A lone phenylalanine, set in a strand among glutamate-rich loops, is the only aromatic residue at this site on the Cna protein B-type domain protein from Rubinisphaera. The binder is an antibody Fv, numbered sequentially along each chain. All structures and outcomes here come from computation, with no experimental measurement of affinity.

Target: MVSLKNIYLATVFNLCLFTFIGCNSGDSDRGPTGVLVGTVTFEGEPVTEGVIQLTHVTKGIGGTGTIGPDGTYKVDSAQGGLPLGEYQITVIPPMVEVDSGPNSPKTESPKQMPNIPPKYRSPSTSGLKFDIQKGENTLDIKMENKK

Starting Fv: VH: QVQLVQSGAEVKKPGASVKVSCKASGYTFALWSISWVRQAPGQGLEWMGVIDPGGDTDYAQKLQGRVTMTTDTSTSTAYMELRSLRSDDTAVYYCARLYIKSPAVWGQGTTVTVSS VL: DIQMTQSPSSLSASVGDRVTITCRASEDIDWRLSWYQQKPGKAPKLLIYAADILQTGVPSRFSGSGSGTDFTLTISSLQPEDFATYYCQQAEDKSTFGQGTKLEIK

Binder residues carry a VH or VL label, and all others belong to the target. Initially, VH Thr28 hydrogen-bonds to Asp70, VH Leu31 lies against Pro46 and Asp70, and VH Trp32 covers Glu45, Pro46 and Thr48. In CDR-H3, VH Ile100 and VH Lys101 make backbone hydrogen bonds to Glu45. VL Trp31 meets Phe42, Pro114 and Asn145, while VL Arg32 forms a salt bridge with Glu43. Each step mutates the parent, meaning the best design so far.

## Step 1

VH L31V/L98K with VL R32H comes out far behind in the prediction. No reliable binding mode emerges, so explanations rest on the parent's contacts. Valine may be too short to reach Pro46 and Asp70, and histidine, mostly uncharged, is a poor substitute in the Glu43 salt bridge. VH Leu98 only grazes Glu45.

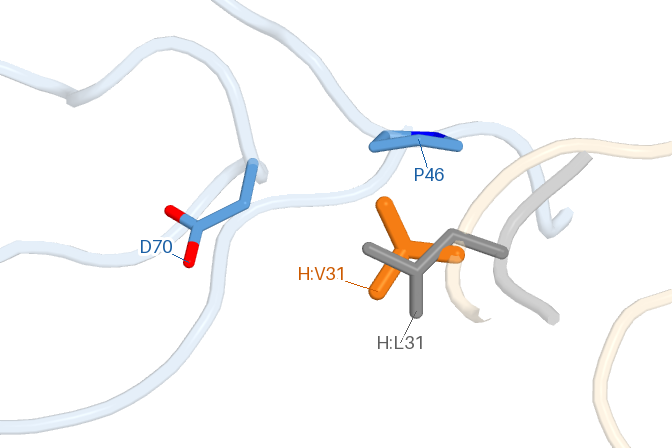
VH L31V beside target Pro46 and Asp70, with the old side chain gray, the new one orange and target residues blue. Only one of the repeated predictions is pictured each time, with dashes for its possible hydrogen bonds; some don't hold up in repeat predictions, and the text doesn't count them.

## Step 2

The predicted effect of VH I100E/K101L is strongly negative. The variant cannot be placed with confidence. In the parent, VH Ile100 rests on Pro114 and Asn115, and VH Lys101 hydrogen-bonds to the Glu43 backbone. Leucine cannot donate that bond, and the pair turns a positive loop tip negative, which probably suits this acidic surface badly.

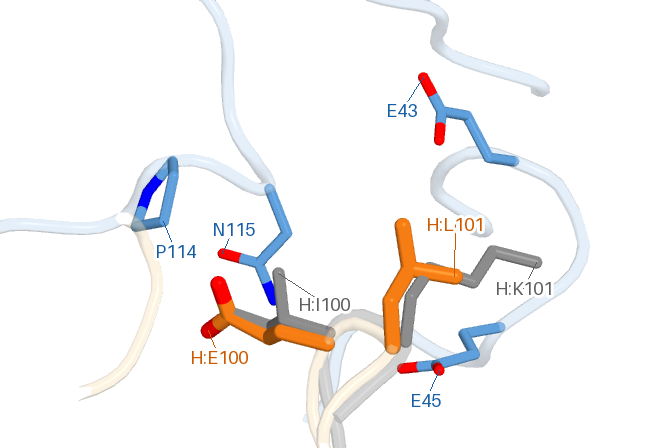
VH I100E/K101L laid onto the parent's pose, with target Glu43, Glu45, Pro114 and Asn115.

## Step 3

VH A30S/L98P comes out ahead in the prediction and becomes the parent. The contacts do not explain the gain: VH position 30 has no steady partner before or after, VH Pro98 brushes Glu45 as leucine did, and VH Leu31 actually loses its contact with Pro46. Proline might steady CDR-H3 by restricting its backbone, but its contribution cannot be separated from the serine's.

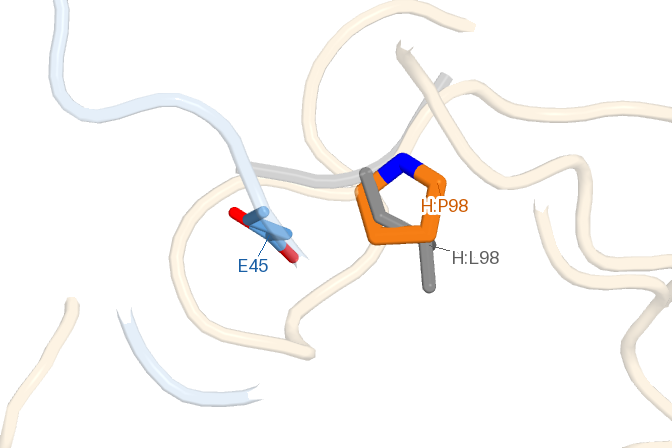
VH L98P near target Glu45.

## Step 4

For VH T28I with VL W31Y, the predicted effect is large and negative. VH Ile28 still touches Asp70 but lacks the hydroxyl that hydrogen-bonded to it. VL Tyr31 keeps Asn145 and loses Phe42 and Pro114, suggesting that a single ring cannot span the patch that tryptophan covers. Either loss could account for the result.

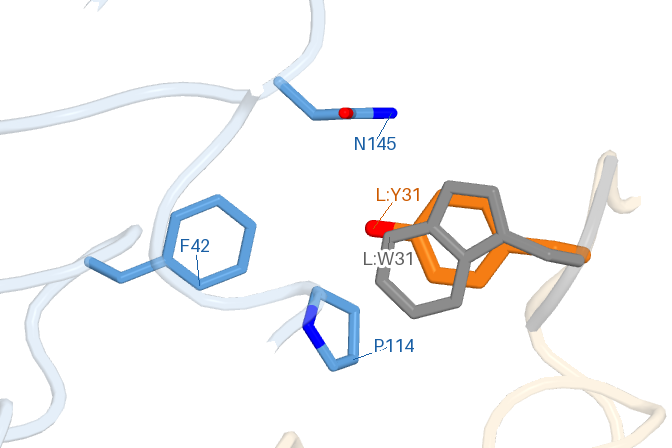
VL W31Y with target Phe42, Pro114 and Asn145.

## Step 5

VH L31T with VL W31F/E92A falls far behind the parent in the prediction, with no dependable pose. Phenylalanine, like tyrosine, offers less surface than VL Trp31 to Phe42, Pro114 and Asn145. Threonine shortens the VH side chain that lies against Asp70, while VL Glu92 has no steady target contact to lose.

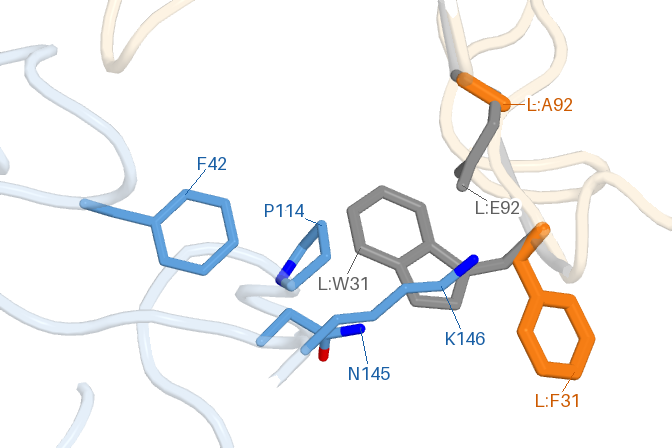
VL W31F/E92A laid onto the parent's pose, with target Phe42, Pro114, Asn145 and Lys146.

## Step 6

Combining VH K101G with VL D30I/R32H has a strongly negative predicted effect. The pose becomes uncertain. Both basic side chains facing Glu43 are removed, the one that bonds to its backbone and the one that pairs with its carboxylate, and glycine may also loosen CDR-H3. VL Asp30 has only marginal contact with Asn145.

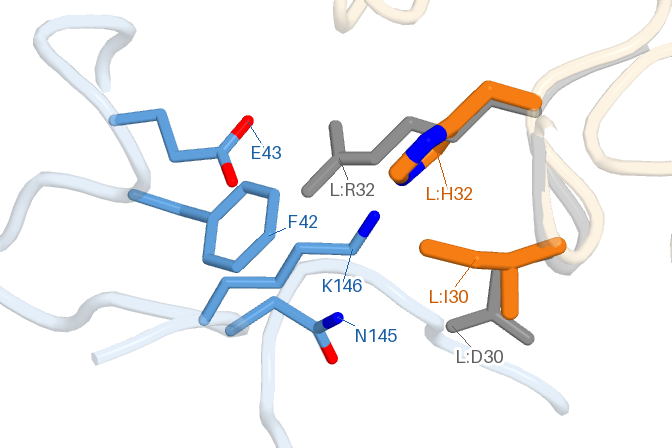
VL D30I/R32H laid onto the parent's pose, with target Phe42, Glu43, Asn145 and Lys146.

## Step 7

VH P98K/K101N also comes out far behind in the prediction. No convincing complex is modelled, although net charge is unchanged. Asparagine may be too short to reach the Glu43 backbone as VH Lys101 does, and a lysine at VH position 98, on the fringe of Glu45, does not compensate. Losing the proline could matter too.

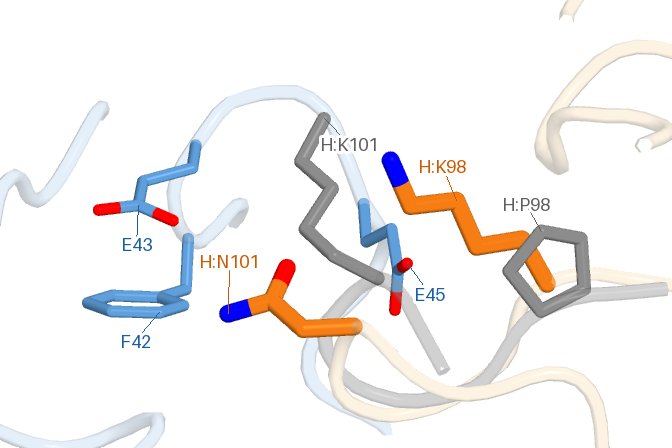
VH P98K/K101N laid onto the parent's pose, with target Phe42, Glu43 and Glu45.

## Step 8

The predicted effect of VL D30N/R32Y/A91T is positive, and these mutations are carried forward. VL Tyr32 replaces the salt bridge with a hydrogen bond to Glu43 and lays its ring against Glu43 and Asn145. VH Lys101 also gains contact with Phe42. VL Asn30 still only skims Asn145, and VL Thr91, like alanine, has no steady partner. The tyrosine's mix of polar bonding and surface contact is a plausible cause, though it is not tested alone.

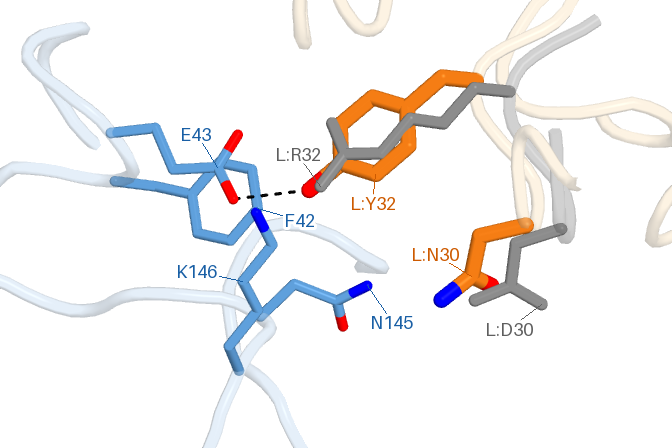
VL D30N/R32Y with target Phe42, Glu43, Asn145 and Lys146.

## Step 9

With VH W32F/P98L/I100R, the design drops far behind in the prediction and has no well-defined pose. Phenylalanine offers less cover for Glu45, Pro46 and Thr48 than VH Trp32, and the leucine reverses part of step 3. Arginine might seem apt near an acidic site, but VH Ile100 faces the uncharged Pro114 and Asn115, where a compact nonpolar group probably fits better.

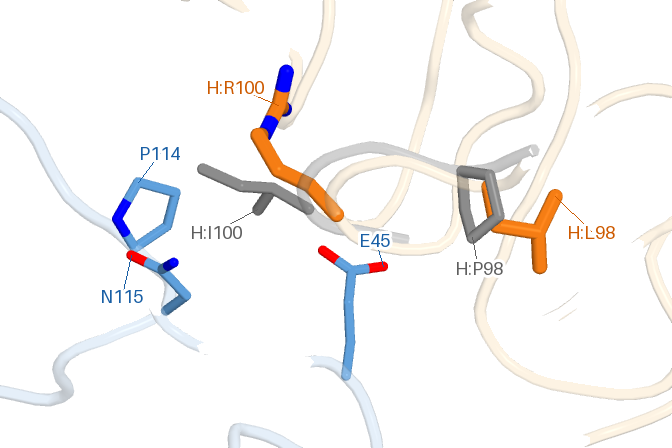
VH P98L/I100R laid onto the parent's pose, with target Glu45, Pro114 and Asn115.

## Step 10

VH L31W/K101R with VL Y32M has a sharply negative predicted effect. The binding mode is unresolved. Tryptophan may crowd the space beside Asp70, and methionine lacks the hydroxyl that VL Tyr32 offers Glu43. Arginine keeps the charge of VH Lys101, but its broad tip may fit differently against Phe42 and Glu43.

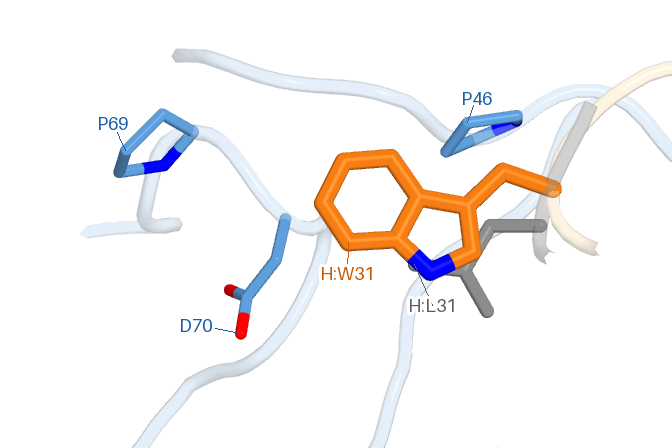
VH L31W with target Pro46, Pro69 and Asp70.

## Step 11

The prediction puts VH P53F with VL D52E far behind the parent, without a trustworthy pose. The old contacts offer little explanation, since VH Pro53 has no steady target partner and VL Asp52 only grazes Gln112. A bulky ring in place of proline could reshape CDR-H2.

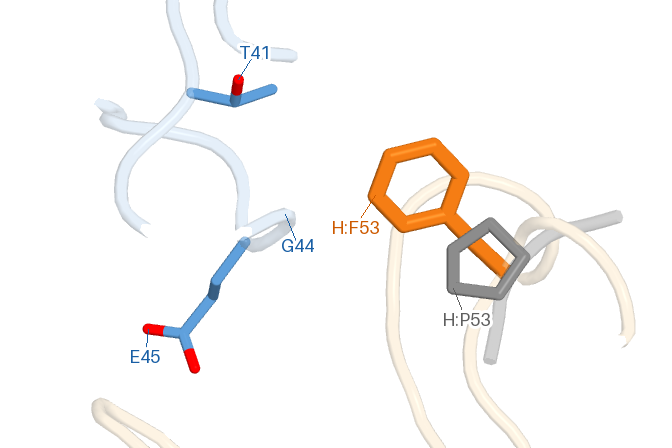
VH P53F laid onto the parent's pose, with target Thr41, Gly44 and Glu45.

## Step 12

For VH Y99W with VL D52G, the predicted effect is again strongly negative. The Fv finds no reliable position. VH Tyr99 only brushes Glu45 and Glu49, and VL Asp52 is similarly peripheral, so lost contacts say little. A larger ring may disturb the neighbouring CDR-H3 residues, or glycine may loosen CDR-L2.

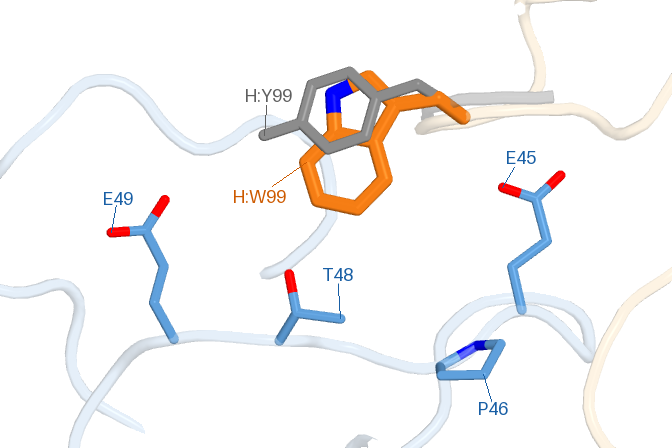
VH Y99W with target Glu45, Pro46, Thr48 and Glu49.

## Step 13

VL N30I/Y32E/D52L trails the parent by a wide margin in the prediction, and its pose is uncertain. Glutamate removes the tyrosine ring from Glu43 and Asn145 and is expected to repel Glu43. The other mutations put nonpolar groups at the edge of the interface, near the polar Asn145 and Gln112.

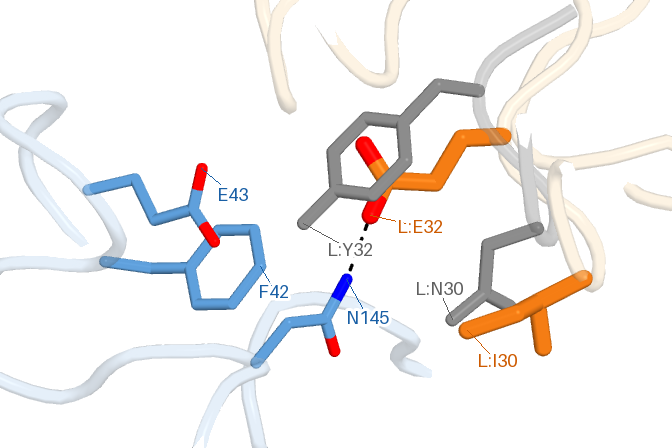
VL N30I/Y32E with target Phe42, Glu43 and Asn145.

## Step 14

VH T28L/I100G with VL Y32H comes out far behind in the prediction. The Fv adopts a different pose, in which VH Leu28 and VL His32 have no steady contacts. VH Gly100 makes a backbone hydrogen bond to Thr64, in place of isoleucine's contacts with Glu45, Pro114 and Asn115. Weakening several anchors together probably lets the original arrangement slip.

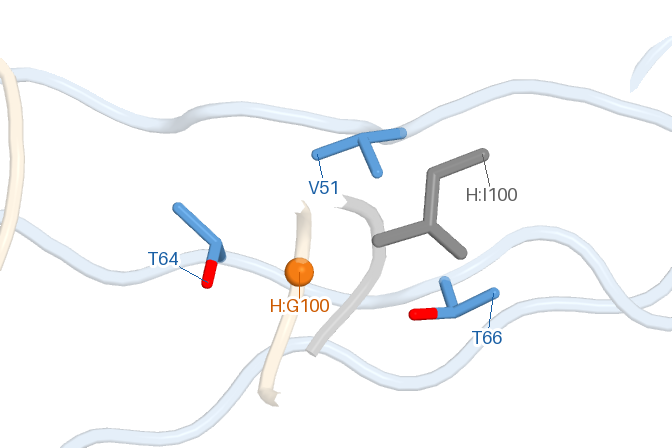
VH I100G with target Val51, Thr64 and Thr66, the parent laid onto the new pose.

## What the predictions favor

The best design is that of step 8, carrying VH A30S/L98P and VL D30N/R32Y/A91T. It comes out far ahead of the starting Fv in the prediction, with a confidently modelled interface.

Final Fv: VH: QVQLVQSGAEVKKPGASVKVSCKASGYTFSLWSISWVRQAPGQGLEWMGVIDPGGDTDYAQKLQGRVTMTTDTSTSTAYMELRSLRSDDTAVYYCARPYIKSPAVWGQGTTVTVSS VL: DIQMTQSPSSLSASVGDRVTITCRASEDINWYLSWYQQKPGKAPKLLIYAADILQTGVPSRFSGSGSGTDFTLTISSLQPEDFATYYCQQTEDKSTFGQGTKLEIK

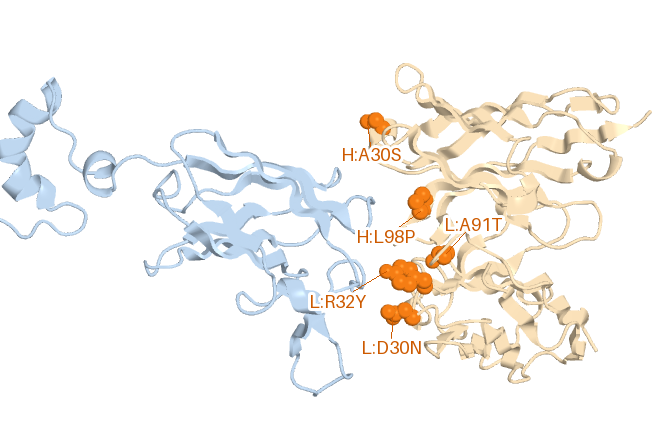
The final complex, with the target pale blue, the binder pale orange and side chains that differ from the start as orange spheres.

Because every step changes several residues, preferences at single positions are inferences. The predictions favor a binder that grips the loop around Glu43 and Glu45, using the backbone of VH Ile100 and VH Lys101, the long amine-tipped side chain of that lysine, and an aromatic hydrogen-bond donor at VL position 32. Tryptophans flank this core, VH Trp32 over Glu45, Pro46 and Thr48, and VL Trp31 over Phe42 and Pro114. Pro114 also takes nonpolar contacts from VH Ile100, VL Ala50 and VL Ile53, while Asp70 is met by the hydroxyl of VH Thr28 and the medium-sized VH Leu31.

The predictions disfavor variants that shrink either tryptophan, replace VH Lys101, put a charge or glycine at VH position 100, or set an acid opposite Glu43. Positive charge alone does not appear sufficient, and even peripheral positions such as VH Pro53, VH Tyr99 and VL Asp52 should not be assumed free to change.